# Substitutions in a minibinder against a Luteococcus acetyltransferase

The target was a GCN5-related N-acetyltransferase from Luteococcus, or possibly one domain of it.

Target sequence: MMLRTPRLLIRSLLASDQQALHDLNSHDEVQHFLRSAIPSEEEDAASLHRQLAANRLHHDLGHVVAVPAEDPSAPLVGWFHLRPGPDGDIFNPELGWRLHPSVWGQGLATEACRALLEHAFTTVQASSVTAETLAANLASRRVMARLGMAETGMRDWTSPDPVPGREQGVVQARIGLRTWLDTHEDVRSALHELQAWALKERDKSALETLRTLGMDLARIETDGVRASQDLVAELARARGIRW

Starting minibinder: MKETKEEKRERLMESFKEIIRELIRKGELDPMILLSLFLSYIKQARGIAGGMPAEEAIERLREYARSGKFLARLR

The predicted pose of the binder on its target:
């Protein structure tokens, strides 16, 4: 996975990131709502090994890092994930992040997570994206709100780790594909162009199918989305259409 | 010379329309295929690179179909 934003290059996690990730994790502020103790180098190395193995299972999901777009050799800005949801559900992935304290307050979490949401909806073709944080973690809840995520529920903190604020529980948040599509002008413009095209062509089958697409967008959050990219790519290739 | 951003969007939109016409002609267009095509168009129009190799995408679709989740989307 490789994504670019105005200030960030987002790339797949590498084994060579071990020291930088441990340095990031060694800040009390970073761990405040995640763990009661700073992880050891051995704990972080073991976690990195598991994350690298998990990333090999799904090309477009897993753990990634953000570095400055102008200097990709500079220290990591942050560590992010877009990983399969409960029961390995790759079409409803979970989003998470942690940033180096030196870059807090600059909108970089939101900027990176917007690119990850775009990737989730356009490349993974997810039906929704979820995130969770301690209810007491107001900064992370603000990022979720800026991403257009709605808070959908609460659950109890079940770990024995005495993380500060655990008594208030864990907030669950979600954004569905329809909400993501509705908040982007280029997407709305493209859909409008298709509808106008179908009406102008007087193709009743195309117009009815496009109207049905509008109805299915309303249902996506409950039924999930199945990627048919292989069939589309095969049909395009057989016709010589550059896609 | 270089294709402008708008020329690229127009070319991609026309390619998308051609694929839709072909699927209609074959009786293979349905709302889920159209959604996948539309999301793929948006990805390419925004210049987003990447994606999974075709063989892996086929295997993911087979796994999803075996799970029964694919059929639930058709209700």
């Amino acid at each position: 996975m490789m994504l670019r934003t105005p200030r960030l290059l987002i790339r797949s996690l590498l084994a060579s990131d071990q020291q930088a990730l441990h340095d990031l994790n060694s800040h009390d502020e970073v761990q405040h709502f995640l763990r009661s103790a700073i992880p050891s180098e051995e704990e972080d190395a073991a976690s990195l090994h598991r994350q690298l193995a998990a990333n090999r299972l799904h090309h477009d999901l897993g753990h990634v890092v953000a570095v400055p777009a102008e200097d990709p050799s500079a220290p990591l800005v942050g560590w992010f994930h877009l990983r399969p949801g409960p029961d390995g559900d790759i079409f409803n992935p979970e989003l998470g992040w942690r940033l180096h304290p030196s870059v807090w307050g600059q909108g970089l979490a939101t900027e990176a997570c917007r690119a990850l949401l775009e990737h989730a909806f356009t490349t993974v073709q997810a039906s929704s994206v979820t995130a969770e944080t301690l209810a007491a973690n107001l900064a992370s809840r603000r990022v979720m709100a800026r991403l257009g995520m709605a808070e959908t529920g609460m659950r109890d903190w079940t770990s024995p780790d005495p993380v500060p604020g655990r008594e208030q529980g864990v907030v669950q948040a979600r954004i569905g594909l329809r909400t993501w599509l509705d908040t982007h002008e280029d997407v709305r413009s493209a859909l409008h162009e298709l509808q106008a095209w179908a009406l102008k062509e007087r193709d009743k089958s195309a117009l009815e199918t496009l109207r049905t697409l509008g109805m299915d967008l309303a249902r996506i959050e409950t039924d999930g989305v199945r990627a048919s990219q292989d069939l589309v790519a095969e049909l395009a290739r057989a016709r010589g259409i550059r896609w | 010379m270089k294709e402008t951003k708008e020329e690229k969007r127009e070319r991609l939109m026309e390619s998308f329309k051609e694929i839709i016409r072909e699927l209609i002609r074959k009786g293979e267009l349905d709302p889920m295929i159209l959604l996948s095509l539309f999301l793929s168009y948006i990805k390419q129009a925004r210049g987003i690179a990447g994606g999974m190799p075709a063989e892996e995408a086929i295997e993911r679709l087979r796994e999803y179909a075996r799970s029964g989740k694919f059929l639930a989307r058709l209700r």

All structures and binding effects here came from computation rather than measurement.

Mutant 1. With S36N+F70D, the binder's predicted hold on the target loosened, so the starting design remained the baseline. Ser36 had hydrogen-bonded to target Gln125 through both backbone and side chain. Asn36 still bonded to Gln125 and reached target Val232, but the binder shifted, losing that backbone bond and its Ser40 bond to Gln125. Position 70 had no steady target contact, though adding a charge there may have disturbed the fold.

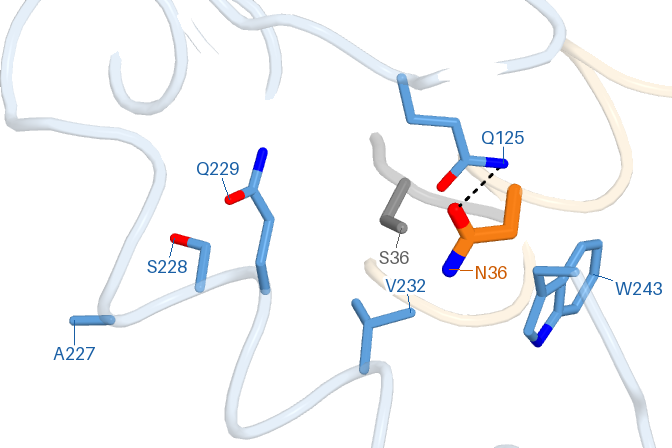
S36N near target Gln125 and Val232, with the old side chain gray, the new one orange and target residues blue. Throughout, dashed lines are the polar contacts of just the one model drawn; only those that persist from model to model count as bonds in the text.

Mutant 2. Against the baseline, L37P+F38Y was predicted to make a far poorer binder, and was dropped. Phe38 had nestled among target Val187, Ala190, Leu191 and Leu194, while Leu37 had no lasting target partner. The mutant could not be placed reliably. Proline may have broken helix 2, or tyrosine's hydroxyl may have suited that nonpolar patch poorly.

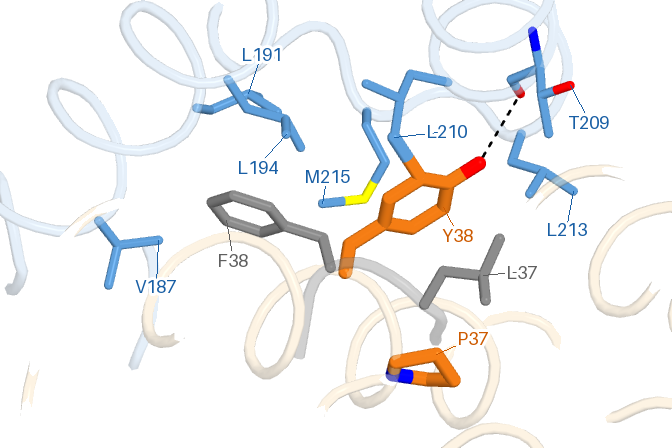
L37P+F38Y with target Val187, Leu191, Leu194 and Leu213.

Mutant 3. Per the model, L23I+A57K probably left recognition of the target intact, and the baseline stood. Neither position, in helices 1 and 3, steadily touched the target before or after. The binder shifted, its Met32 meeting target Ile220 as its Leu35 left Leu177, perhaps an even trade.

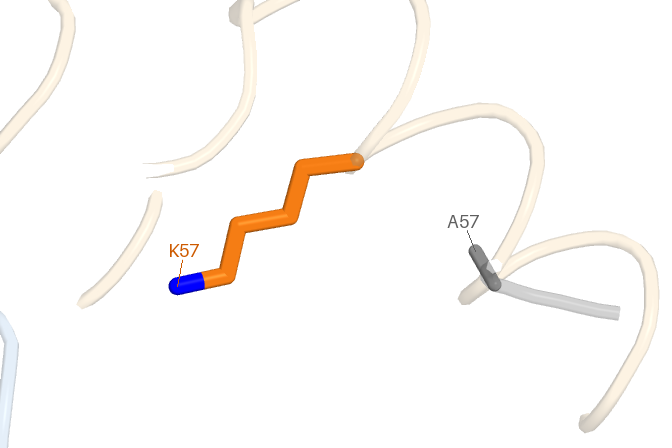
A57K, with the old binder overlaid on the new pose and no target residue close enough to draw.

Mutant 4. With K17M+F70W, the computed grip weakened greatly, and both substitutions were discarded. Lys17 in helix 1 had formed a salt bridge with target Glu193 and rested against Trp197. No dependable pose emerged for the mutant. Methionine could not supply the charge, but bulky Trp70, at a previously noncontacting position, may also have strained the fold.

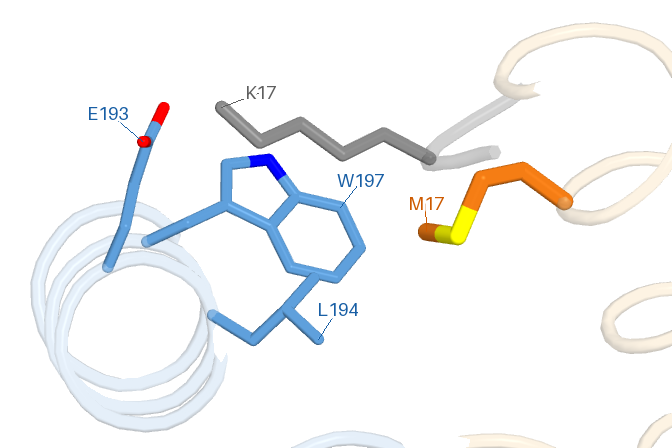
K17M laid onto the earlier pose, beside target Glu193, Leu194 and Trp197.

Mutant 5. F16L+S40N was predicted to give a better binder and became the baseline. Leu16 kept phenylalanine's contact with target Leu194, while Asn40 only grazed target Gln125, to which serine had hydrogen-bonded. The binder also shifted position. These contacts did not explain the gain, and neither substitution could be credited alone.

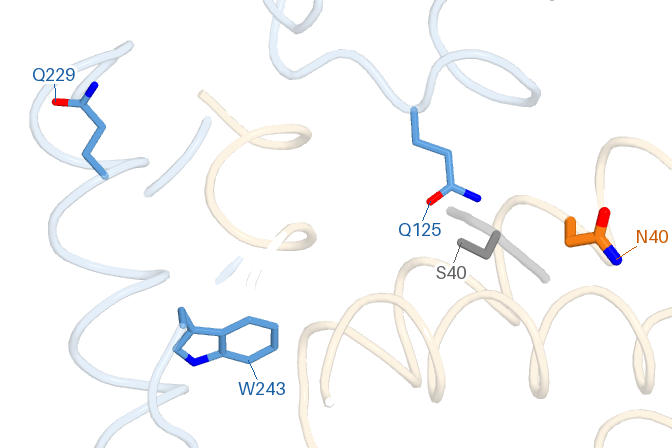
S40N with target Gln125, Gln229 and Trp243.

Mutant 6. In the model, D30S+L71D probably left recognition as it was, and was not kept. Ser30, in a loop, lost aspartate's salt bridge to target Arg239, and Asp71 lost leucine's faint touch on target Val232. The binder moved and its Tyr64 met target Phe91, so the losses were apparently minor or offset.

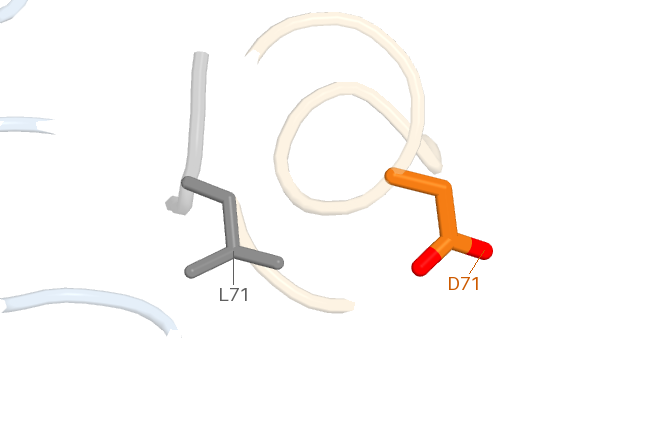
L71D, with the old binder overlaid on the new pose and no target residue in drawing range.

Mutant 7. With K8A+I24R, the predicted hold tightened, and both substitutions joined the baseline. Ile24 in helix 1 had leaned on target Ala206. The longer, positively charged Arg24 lay against target Asp203 and Ser205 and formed a salt bridge with the aspartate. Position 8 had no steady contact either way. Elsewhere, binder Tyr64 gained a hydrogen bond to target Gln125, and binder Glu14 no longer sat near the like-charged target Glu193. Any of these changes might have helped.

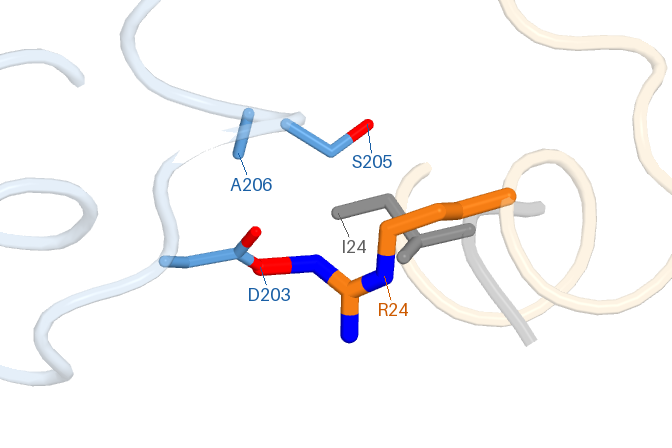
I24R with target Asp203, Ser205 and Ala206.

Mutant 8. Against the new baseline, Y64F+R73E was expected to bind about equally well, and was set aside. Lacking a hydroxyl, Phe64 merely brushed target Gln125, and Glu73 lost arginine's hydrogen bond to that residue's backbone. These bonds from helices 3 and 4 seemed dispensable, although binder Met32 gained a possibly compensating contact with target Leu235.

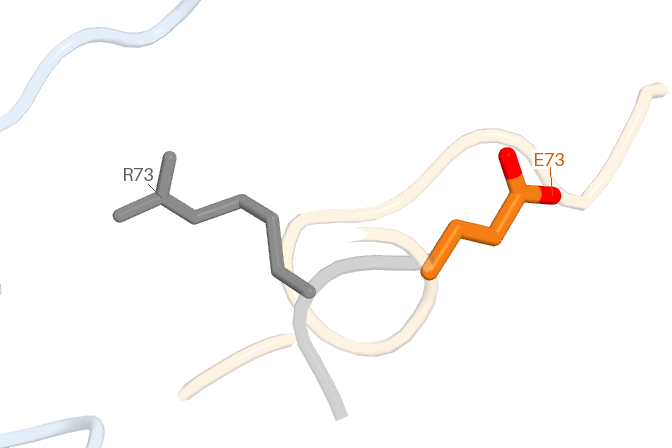
R73E, with the old binder superimposed on the new pose and no target residue near enough to show.

Mutant 9. According to the model, K17R+R21L probably preserved recognition, leaving the baseline in place. Arg17 retained lysine's salt bridge to target Glu193 and its contact with Trp197. Leu21 gave up a salt bridge to target Glu201 but still covered Trp197, suggesting that nonpolar contact could suffice at position 21.

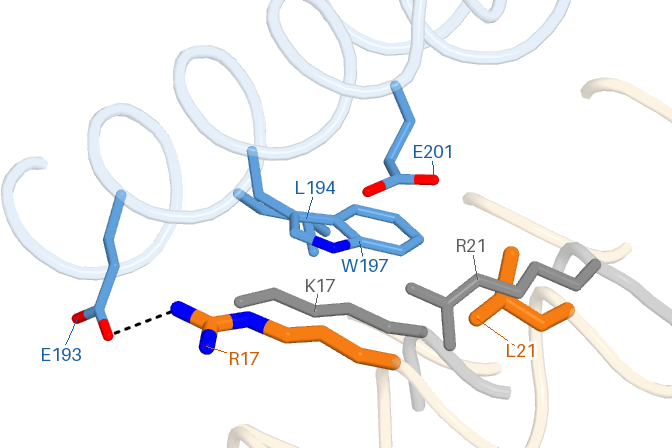
K17R+R21L with target Glu193, Trp197 and Glu201.

Mutant 10. With L35Y+R73Q, the modelled hold was essentially unchanged, and the baseline stayed. Leu35 had touched target Leu213 and Leu217, whereas Tyr35, in a shifted pose, touched Leu177 and Leu213. This leucine-rich surface apparently had room for a ring. Gln73 lost the bond to target Gln125's backbone at no evident cost.

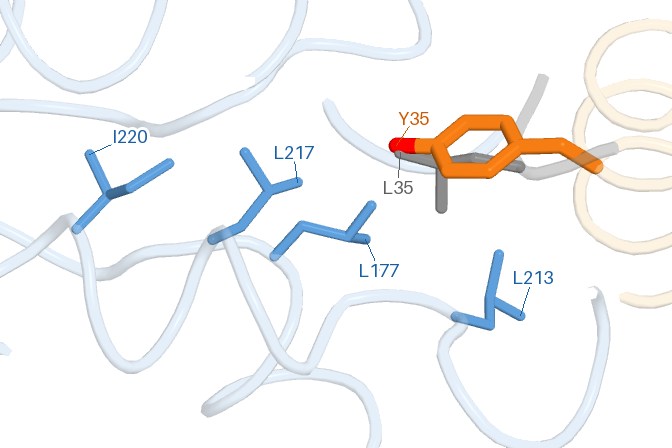
L35Y among target Leu177, Leu213, Leu217 and Ile220.

Mutant 11. M13F+L74R was predicted to match the baseline and was not adopted. Phe13 kept methionine's contacts with target Glu193 and Leu194 but not Ala190. Arg74 lay against target Trp243, whereas leucine had only skimmed target Gln229. Binder Leu39 also lost touch with target Leu177, so gains and losses may have cancelled.

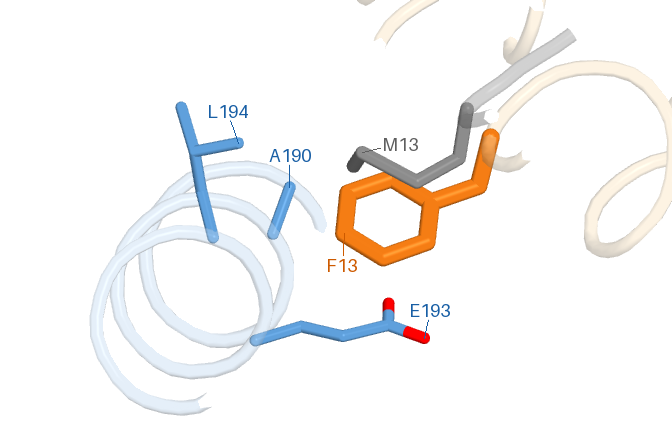
M13F with target Ala190, Glu193 and Leu194.

Mutant 12. Per the model, R9L+L39H probably impaired recognition severely, and it was rejected. Leu9 lost arginine's salt bridge to target Glu193. Leu39 had sat against target Gln125 and Leu177, but His39 instead hydrogen-bonded to the backbone of target Thr122. The binder shifted, and its Ser36 lost its bonds to Gln125. A polar ring in this partly nonpolar site may have displaced helix 2.

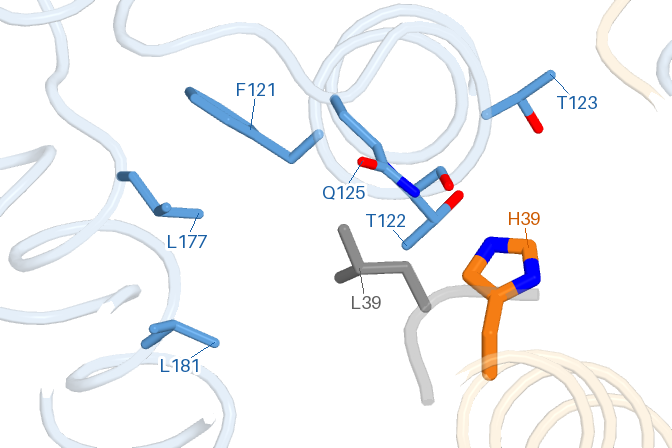
L39H with target Thr122, Gln125 and Leu177.

Mutant 13. With L39V+Y64W, the computed hold stayed about the same, so neither substitution was retained. Val39, smaller but still nonpolar, kept leucine's contacts with target Gln125 and Leu177, suggesting that a compact aliphatic side chain suited this site. Trp64 rested against Gln125 in place of tyrosine's hydrogen bond.

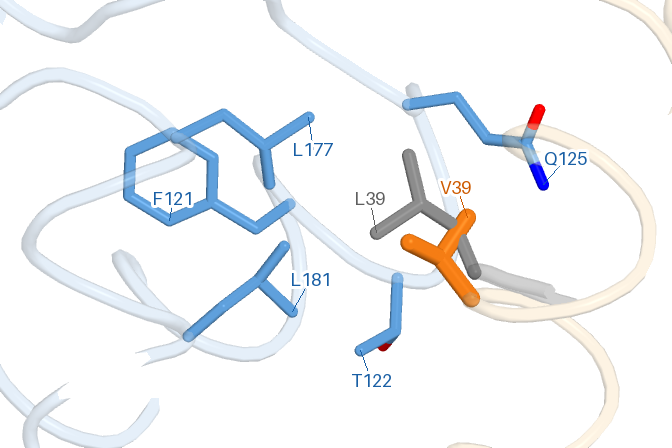
L39V with target Phe121, Gln125 and Leu177.

Mutant 14. Compared with the baseline, R9I+I20M was predicted to be an equivalent binder, and went no further. Flexible Met20 kept isoleucine's contact with target Trp197 and added Leu194. Ile9 lost the salt bridge to target Glu193, as Leu9 had, which pointed to His39 as the likelier problem in mutant 12.

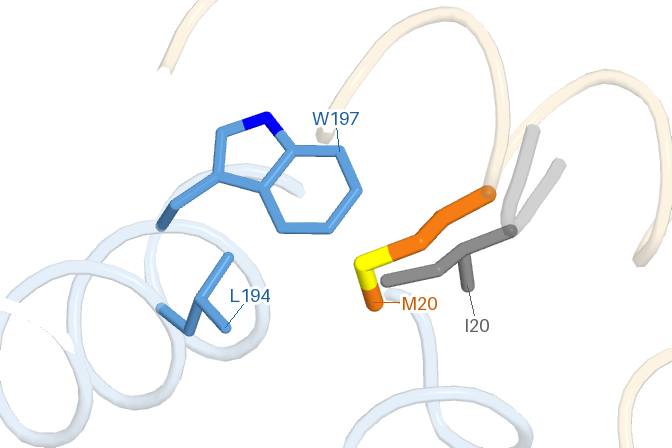
I20M with target Leu194 and Trp197.

Mutant 15. The model indicated that L16F+L35F probably left recognition intact, and the baseline held. Phe35 behaved like tyrosine, keeping target Leu213 and trading Leu217 for Leu177. The restored Phe16 touched target Leu194 just as leucine had, hinting that F16L alone did not account for the gain in mutant 5.

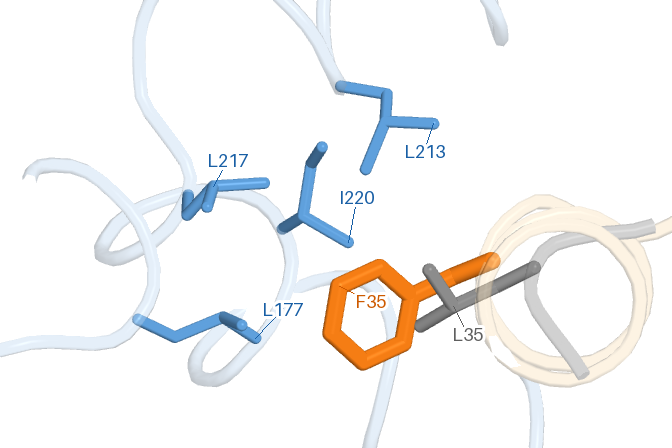
L35F among target Leu177, Leu213, Leu217 and Ile220.

Mutant 16. With I20V+R24F, the predicted grip hardly changed, and the pair was passed over. Val20 still reached target Trp197. Phe24 lost the salt bridge to target Asp203 and only grazed Ala206 and Leu207, while binder Leu35 gained target Ile220. The salt bridge therefore seemed nonessential, and an incomplete explanation for mutant 7.

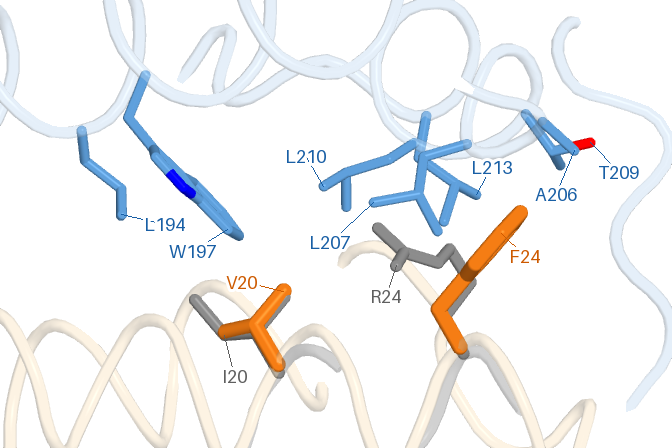
I20V+R24F with target Trp197, Ala206 and Leu207.

Mutant 17. M13F+L74F was computed to bind much like the baseline and did not replace it. Phe13 again kept target Glu193 and Leu194 while losing Ala190. Phe74 in helix 4 swapped leucine's glancing contact with target Gln229 for a nonpolar patch of Val232, Ala236 and Trp243. Binder Leu16 lost target Leu194, perhaps offsetting the added contact.

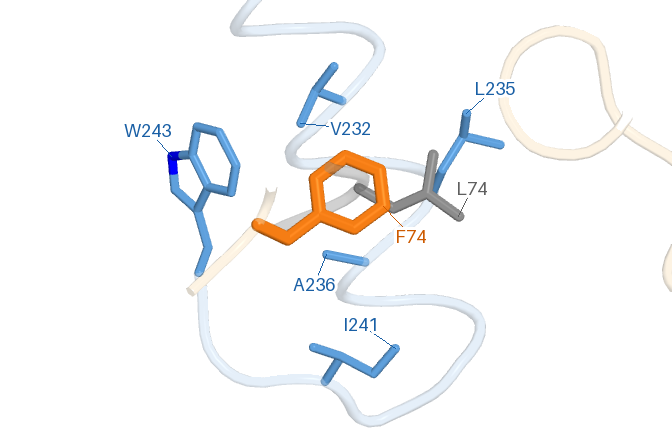
L74F near target Val232, Ala236 and Trp243, with the old binder overlaid on the new pose.

Mutant 18. Per the model, L34F+Y64M probably made little difference to recognition, and was not carried forward. Phe34 met the same target residues as leucine, Thr209, Leu210 and Leu213, so this surface apparently accepted either hydrophobic shape. Met64 lost the hydrogen bond to target Gln125, again suggesting that the bond was optional.

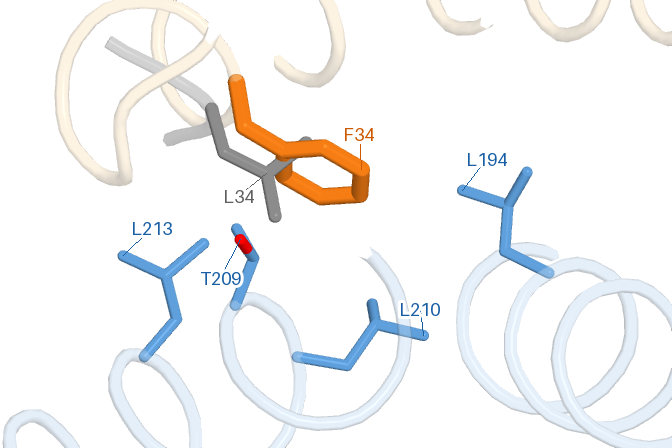
L34F with target Thr209, Leu210 and Leu213.

The best design overall was mutant 7, carrying K8A+F16L+I24R+S40N. It was predicted to bind far better than the start, with a confidently modelled interface.

Final sequence: MKETKEEARERLMESLKEIIRELRRKGELDPMILLSLFLNYIKQARGIAGGMPAEEAIERLREYARSGKFLARLR

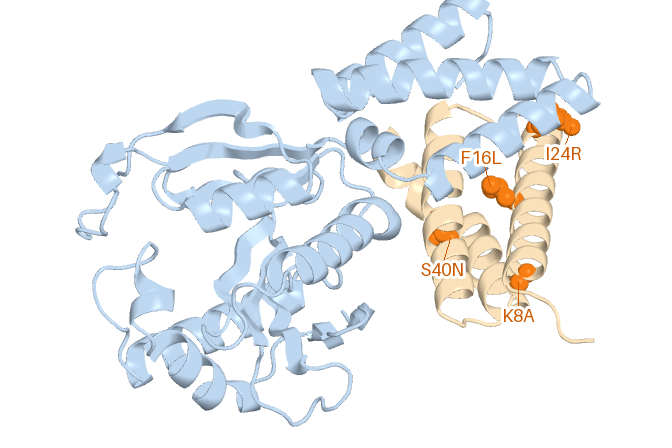
The final complex, with the target pale blue, the binder pale orange and the K8A+F16L+I24R+S40N side chains as orange spheres.

The predictions favored a hydrophobic face built from binder helices 1 and 2. Positions 13, 16 and 20 covered target Leu194 and Trp197, while 34, 35, 38 and 39 covered the surface around target Leu177, Val187 and Leu213. Aliphatic or aromatic side chains served at 13, 16, 34 and 35, and several aliphatic ones at 20. The safest choices were phenylalanine at 38 and leucine or valine at 39.

Around that face, the favored designs kept Ser36 bonded to target Gln125, lysine or arginine at 17 facing target Glu193, and the untested Arg46 paired with target Glu118 and Asp186. The predicted gains came in pairs, Leu16 with Asn40 and Ala8 with Arg24, whereas the polar contacts from 9, 21, 64 and 73 looked negotiable. Substitutions to avoid, each implicated only alongside another, were asparagine at 36, proline at 37, tyrosine at 38, histidine at 39, methionine at 17, and aspartate or tryptophan at 70.